Designing a minibinder against an HsdR N-terminal domain protein

The target was a type I restriction enzyme HsdR N-terminal domain-containing protein from Chitinophagaceae.

Target sequence: MITINYPKFNFKIKEEKSKKLIFDEVRKLWVRLTPEEWVRQNFLQYLIQQKHYPASLIAVEKEIFIADVKKRCDIIIYKNSQPFIIVECKEMNVPINEKVINQILTYNQSLRVAILIITNGNSTFAYETLTQKTLTDIPEFNIA

Starting binder sequence: SRERLRPLLEFARSRVDNFRNYWDSNAKPYLEELAERLRSGGGSGASGLSEIDRENLRGIAEYFKEFLAGAAEDLRAIIEEARQ

Predicted structure:
């Protein structure tokens, strides 16, 4: 498990008709601010600002098709024109235990990405699929 | 050299692929929903666009601008490397 100490990122937050909204800097859209969205937005800024992933290589809430089965991925990072990292975001109150990890590994087994990440904001699990090794840190972006 | 060109080409291709994703998964669905709201008369005495809708349209336009600027930069880098 990785513990990420998030800096205090500068988010744009407003209310409209009693709904809290947060501006997603990757999608350039206002989205509803839920507990899970809060986790997603902090992880996005961590990837961009701390790990230096170009926003132009990040897709948010993308639908993809694997063997004719539709899947929706919270965050996908591309490298070499292929999905390289997939991140599954959970709200902070959802524990990331062995059962949750195994369910998400099984769900994403056919995607064949290099790194699978599961985070609830408090704990982060990162798995390198080809080596079957749990990572101790999120790798920094490398164009090579 | 070809070894230095390949990562530049792959980076540019990844940007284009992700732009397609943005359009298909984010921008187009929002624009279709907005158009439906305007067709059904969802404006309650205003112009039919909320301030949030105006900011989202500006955001989509900004995404396009950033994509085009980035793609142009990618092409310049590719051309410069190819002239080595």
């Amino acid at each position: 498990m990785i513990t990420i100490n998030y800096p205090k990122f500068n988010f744009k937050i407003k209310e409209e008709k009693s709904k809290k909204l947060i501006f997603d800097e990757v999608r350039k859209l206002w989205v509803r601010l839920t507990p899970e969205e809060w986790v997603r937005q902090n992880f996005l800024q961590y990837l961009i600002q701390q790990k230096h992933y170009p926003a132009s290589l990040i897709a948010v809430e993308k639908e993809i098709f694997i063997a004719d089965v539709k899947k929706r991925c919270d965050i996908i990072i591309y490298k070499n024109s292929q999905p390289f990292i997939i991140v599954e975001c959970k709200e902070m109150n959802v524990p990331i235990n062995e059962k949750v990890i195994n369910q998400i590994l099984t769900y994403n087994q056919s995607l064949r990405v290099a790194i699978l990440i599961i985070t609830n904001g408090n704990s982060t699990f990162a798995y390198e699929t080809l080596t079957q090794k749990t990572l101790t840190d999120i790798p920094e972006f490398n164009i090579a | 050299s070809r070894e230095r060109l390949r990562p530049l080409l792959e980076f540019a291709r990844s940007r284009v692929d992700n732009f397609r994703n943005y359009w298909d998964s984010n921008a187009k669905p929002y624009l279709e929903e907005l158009a439906e709201r305007l067709r059904s008369g969802g404006g309650s005495g205003a112009s039919g666009l909320s301030e949030i809708d105006r900011e989202n349209l500006r955001g989509i336009a900004e995404y396009f601008k950033e994509f085009l600027a980035g793609a142009a930069e990618d092409l310049r880098a590719i051309i410069e490397e190819a002239r080595q």

Every structure and binding outcome described here came from computation rather than experiment.

1. With Pro7Ala + Leu9Ile + Glu10Gln, in the binder's first helix, computed binding went up, and this mutant became the parent sequence. Ala7 brushed the target's Ile143 and Ala144, where proline had made no lasting contact, while position 9 stayed off the interface. Gln10 still lay against the target's Asn80 but lost a hydrogen bond to Ser81. Removing a proline may have steadied the helix, though no replacement was tested alone.

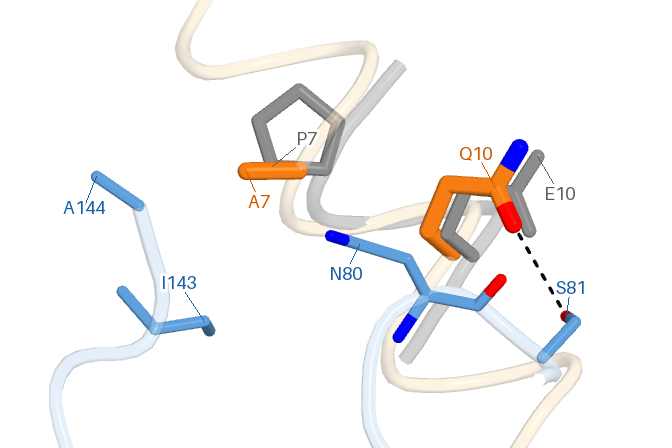
Glu10Gln and Pro7Ala, with old side chains gray, new ones orange, and target residues Asn80, Ser81, Ile143 and Ala144 blue. Here and below, any dashes link polar atoms that lie close in one sampled model; the description keeps to bonds found in a majority of the models.

2. Ser25Asp, further along that helix, raised computed binding and was carried forward. Serine had only grazed the target's Glu61, Lys62 and Glu63, whereas aspartate formed a salt bridge with Lys62. That charge pair apparently outweighed the loss of binder Asn18's packing against target Ser56 and of binder Asn26's hydrogen bond to the target's Val60 backbone.

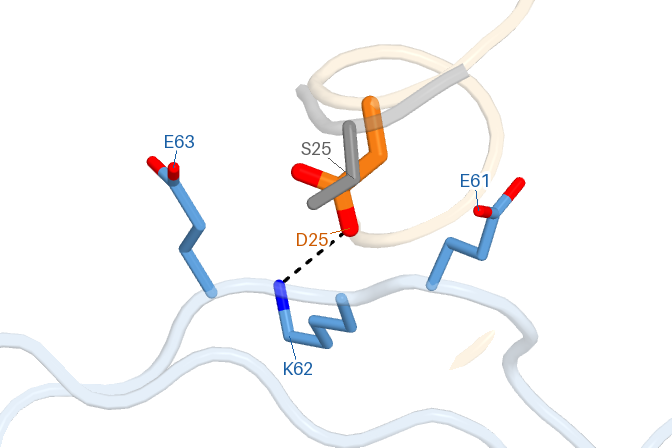
Ser25Asp beside target Glu61, Lys62 and Glu63.

3. Tyr63Val, in the second helix, sent computed binding far down, so the parent sequence stood. Tyrosine had rested against the target's Lys28, and the mutant could not be placed reliably on the target. Valine was probably too short to cover the lysine's hydrocarbon stem as the ring had.

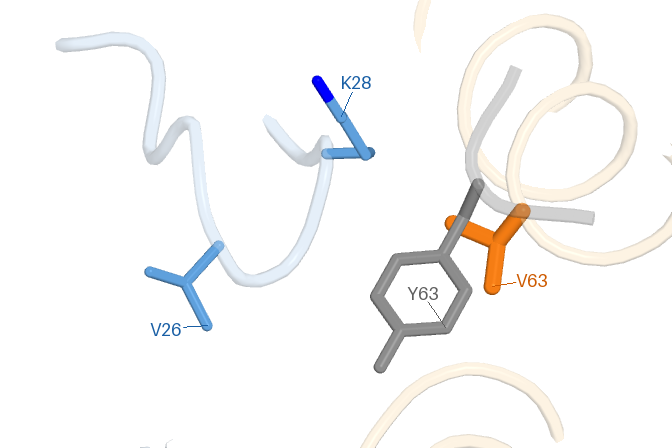
Tyr63Val with target Val26 and Lys28.

4. Under Tyr63Arg + Gln84Arg, computed binding fell steeply. Arg63 still packed against the target's Lys28, and position 84, at the binder's end, made no stable contact before or after. A positive charge beside lysine may have been unfavorable, suggesting that length alone could not stand in for the ring.

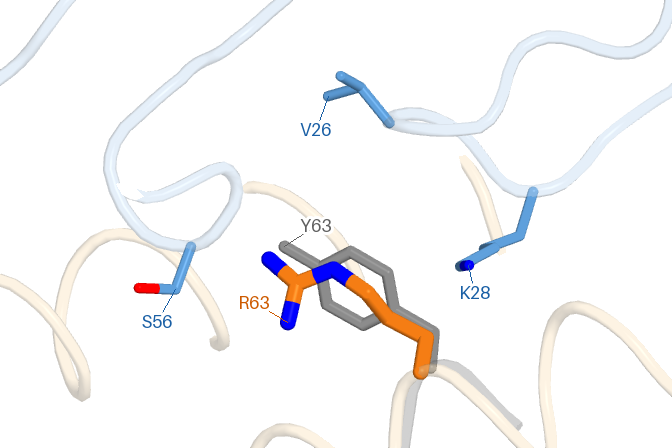
Tyr63Arg with target Val26, Lys28 and Ser56.

5. Ile52Val left computed binding about level and was not kept. In the second helix, isoleucine had nestled against the target's Lys14, Glu16, Leu21 and Trp30. The smaller valine retained all but Lys14, so that contact seemed dispensable.

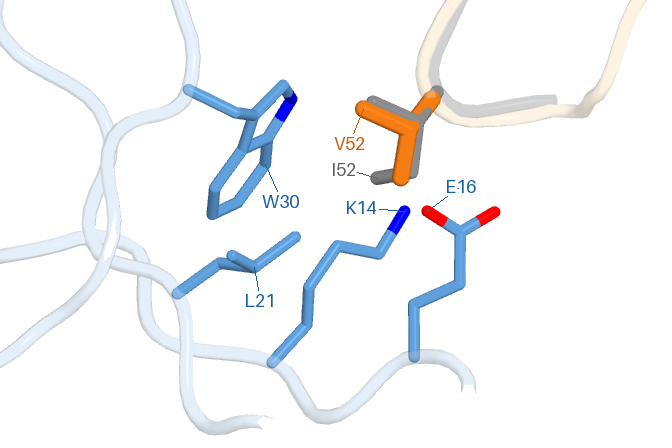
Ile52Val among target Lys14, Glu16, Leu21 and Trp30.

6. Asn26Glu + Asn56Phe brought a large drop in computed binding, with no dependable model of the complex. The binder's Asn26 had leaned on target Arg27, while Asn56, in the second helix, had packed against target Leu29 and hydrogen-bonded to the Trp30 backbone. A phenylalanine side chain cannot make that bond, although either replacement could have been responsible.

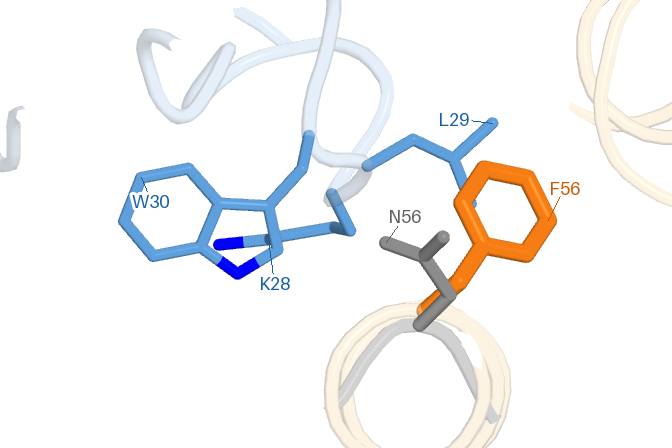
Asn56Phe laid onto the parent's pose, with target Lys28, Leu29 and Trp30.

7. After Glu55Asp + Ile60Val, computed binding hardly moved, and the parent sequence was retained. Asp55 preserved glutamate's salt bridge to target Lys14 and hydrogen bond to Trp30, but no longer packed against that tryptophan. Val60 only skimmed the target's Lys28 and Leu29, where isoleucine had sat against Leu29. The second helix seemed to tolerate this thinner packing.

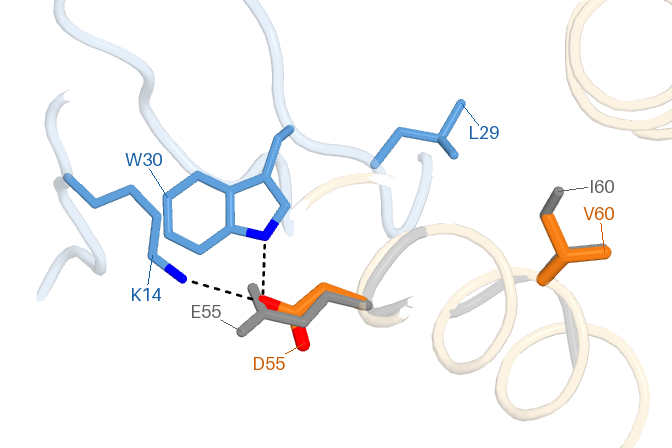
Glu55Asp and Ile60Val with target Lys14, Leu29 and Trp30.

8. Phe11Leu + Arg13Glu lowered computed binding. In the first helix, Phe11 had covered a hydrophobic target patch of Pro54, Leu57, Phe141 and Ile143, of which leucine reached only Leu57 and Ile143. Position 13 merely brushed target Ser81 with either side chain. Reduced hydrophobic coverage was a plausible cause, though the charge reversal was not tested separately.

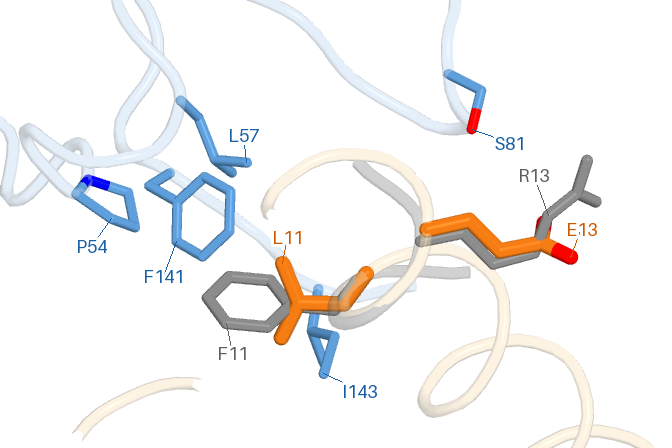
Phe11Leu and Arg13Glu with target Pro54, Leu57, Ser81, Phe141 and Ile143.

9. For Ser14Thr + Glu55Met, computed binding went down sharply. Thr14 lost serine's hydrogen bonds to the target backbone at Asn80 and Ser81. Met55 lay against target Lys14 and Trp30 without glutamate's salt bridge or hydrogen bond. The binder also shifted, drawing its Phe11 away from most of the hydrophobic patch, so the lost polar contacts may have held it in register.

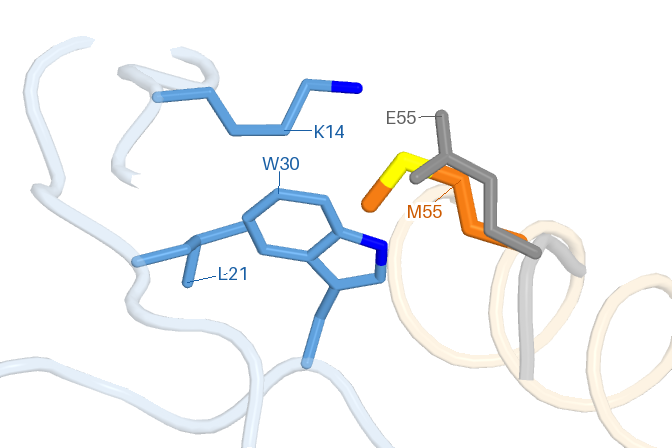
Glu55Met with target Lys14, Leu21 and Trp30, the old binder laid onto the new pose.

10. Glu55Asp + Asn56Leu cut computed binding severely. Asp55 kept the salt bridge to target Lys14 but sat near the like-charged Glu16 and made no hydrogen bond to Trp30. Leu56 lost the bond to the target's Trp30 backbone and scarcely reached Leu29. Since mutant 7 had tolerated Asp55, suspicion fell on Leu56 or on the combination.

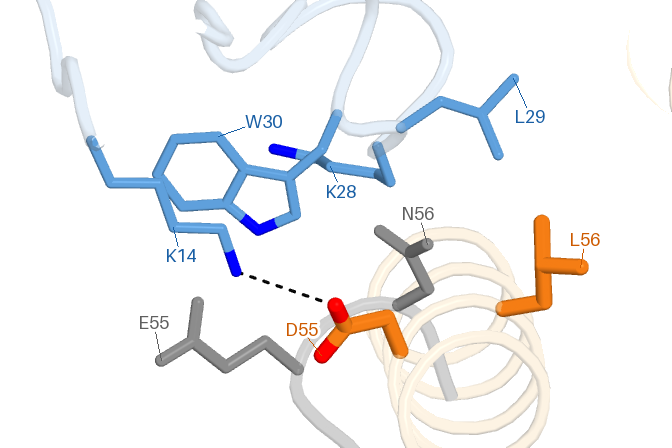
Glu55Asp and Asn56Leu with target Lys14, Lys28, Leu29 and Trp30.

11. With Ala7Ile + Leu8Met + Asn56Met, computed binding plunged, and no reliable bound arrangement emerged. The binder's Ala7 and Leu8 had only lightly touched the target around Ile143. Methionine at 56, like phenylalanine and leucine, lacked the amide that had bonded to target Trp30, a possible common cause, although the other replacements could have contributed.

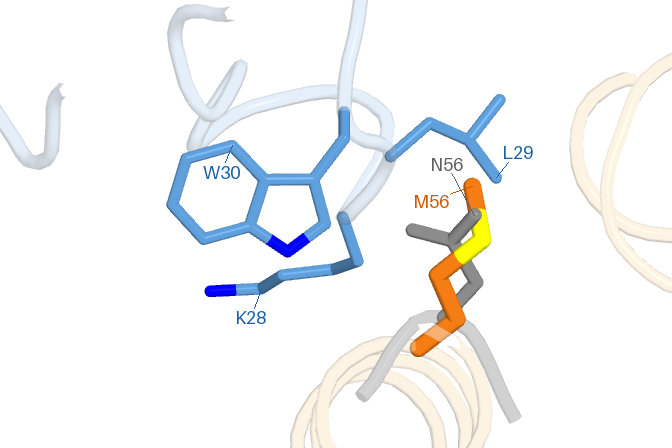
Asn56Met with target Lys28, Leu29 and Trp30.

12. Asn26His + Glu33Asp + Ile52Val gave essentially unchanged computed binding and was set aside. His26 kept the packing against target Arg27 and restored the hydrogen bond to the Val60 backbone. Binder position 33 remained outside the interface, and Val52 again gave up target Lys14. These changes were apparently minor or offsetting.

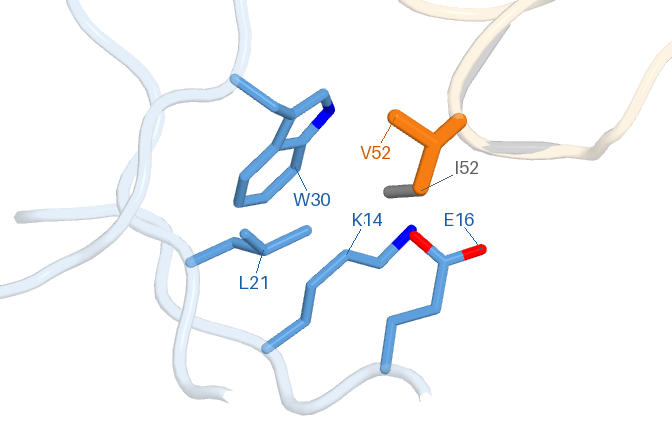
Ile52Val beside target Lys14, Glu16, Leu21 and Trp30.

13. Asn21Ser + Asp25Arg drove computed binding far down. In the first helix, Ser21 maintained asparagine's hydrogen bond and packing with target Lys62. Arg25 lay against that lysine, exchanging a salt bridge for neighboring positive charges. Together with mutant 2, this suggested a preference for an acid at position 25.

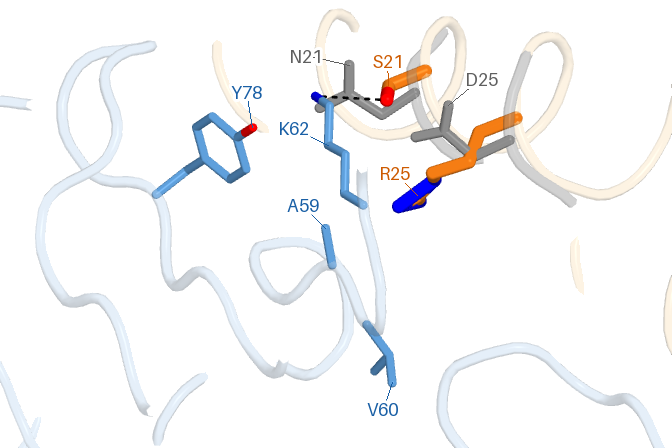
Asp25Arg and Asn21Ser with target Ala59, Val60, Lys62 and Tyr78.

14. Tyr22Ser + Ile52Glu produced a steep fall in computed binding and left the binder's placement uncertain. Tyr22, in the first helix, had packed against target Arg27 and hydrogen-bonded to its backbone, probably beyond serine's reach. Glu52 would have put a charge beside the target's hydrophobic Leu21 and Trp30 and acidic Glu16. Either change could have explained the loss.

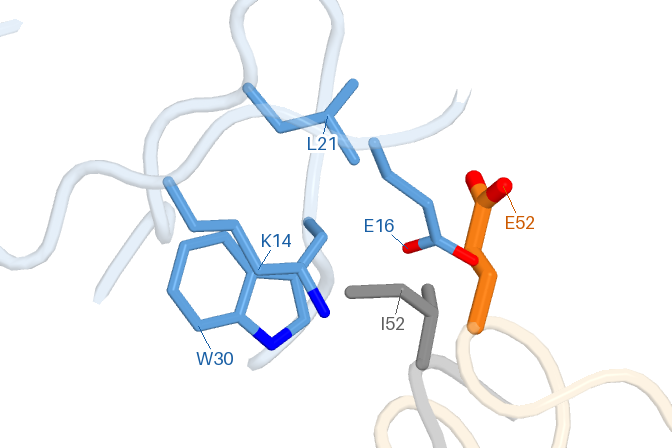
Ile52Glu with target Lys14, Glu16, Leu21 and Trp30.

15. Following Gln10His + Arg15Trp, computed binding was much lower. His10 only grazed target Asn80, against which glutamine had packed, while Trp15 retained arginine's hydrogen bond and packing with target Ser56. These modest contact changes did not explain so large a drop.

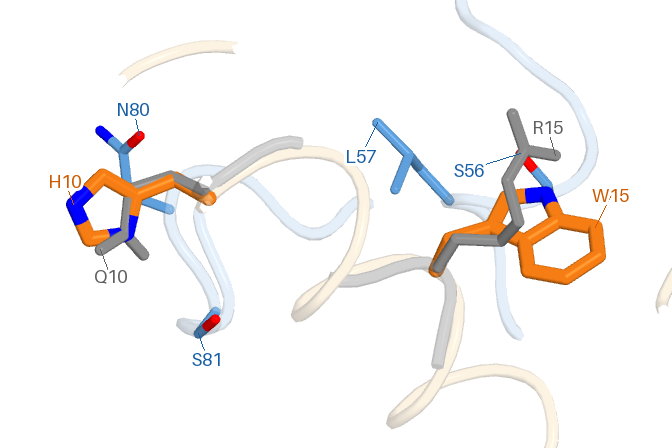
Arg15Trp and Gln10His with target Ser56, Leu57, Asn80 and Ser81.

16. Asp17Asn + Glu66Lys took computed binding down by a wide margin. On the first helix, Asp17's hydrogen bond to target Ser81 disappeared, and on the second, so did Glu66's salt bridge to target Lys28. Neither new residue held a contact, and the binder shifted, pulling its Phe11 off most of its patch. Repulsion between the lysines may have contributed.

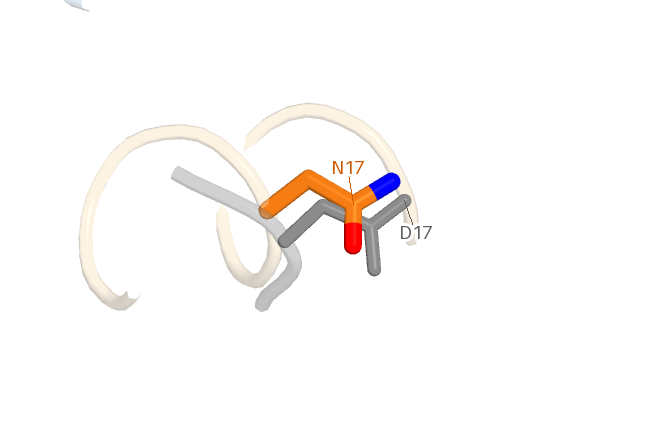
Asp17Asn, the old binder laid onto the new pose, with no target residue near enough to draw.

17. With Asp17Ile + Asn26His, computed binding went up, and both replacements were kept. Ile17 traded the hydrogen bond to target Ser81 for packing against Tyr78 and Ser81, and His26 again bonded to the target's Val60 backbone. The binder's Gln10 and Asn21 gained hydrogen bonds to target Ser81 and Tyr78, respectively. A nonpolar side chain plausibly suited the tyrosine ring, but neither replacement was tested alone.

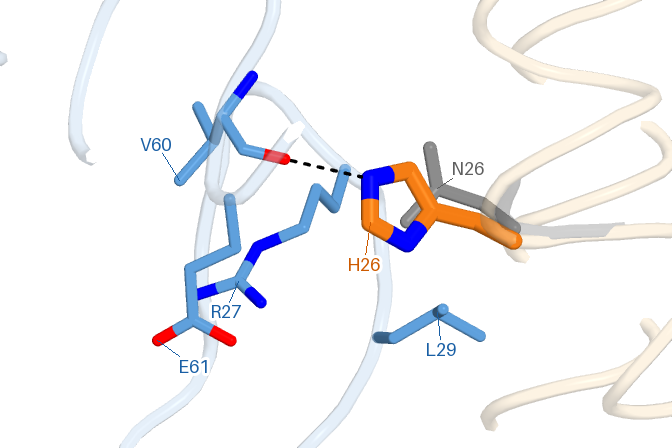
Asn26His with target Arg27, Leu29, Val60 and Glu61.

Mutant 17 was the best design overall, with computed binding far above that of the start. It carried Pro7Ala + Leu9Ile + Glu10Gln + Asp17Ile + Ser25Asp + Asn26His, all in the first helix.

Final binder sequence: SRERLRALIQFARSRVINFRNYWDDHAKPYLEELAERLRSGGGSGASGLSEIDRENLRGIAEYFKEFLAGAAEDLRAIIEEARQ

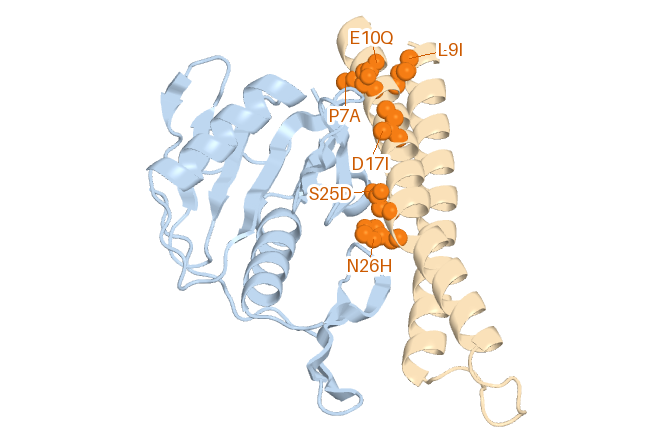
The whole final complex, with the target pale blue, the binder pale orange, and side chains that differ from the start as orange spheres.

The predictions favored a binder that engaged this target with both helices. On the first, the clearest preference was an acid at 25 facing target Lys62. Evidence from combined replacements also favored an aromatic ring at 11 over the target patch around Leu57 and Phe141, a nonpolar side chain at 17 beside target Tyr78, and hydrogen bonds to the target backbone from Ser14, Tyr22 and His26. The binder's Asn18 made such bonds too, but was never varied.

On the second helix, the predictions favored a branched hydrophobic residue at 52 against target Leu21 and Trp30, an acid at 55 for target Lys14, asparagine at 56 for the target's Trp30 backbone, and tyrosine at 63 with glutamate at 66 around target Lys28. Slight shortening at 52, 55 and 60 was tolerated. The changes to avoid, judging mostly from combined replacements, were positive charges facing the target's lysines, loss of the aromatic rings, a charge at 52, and side chains that gave up hydrogen bonds to the target backbone.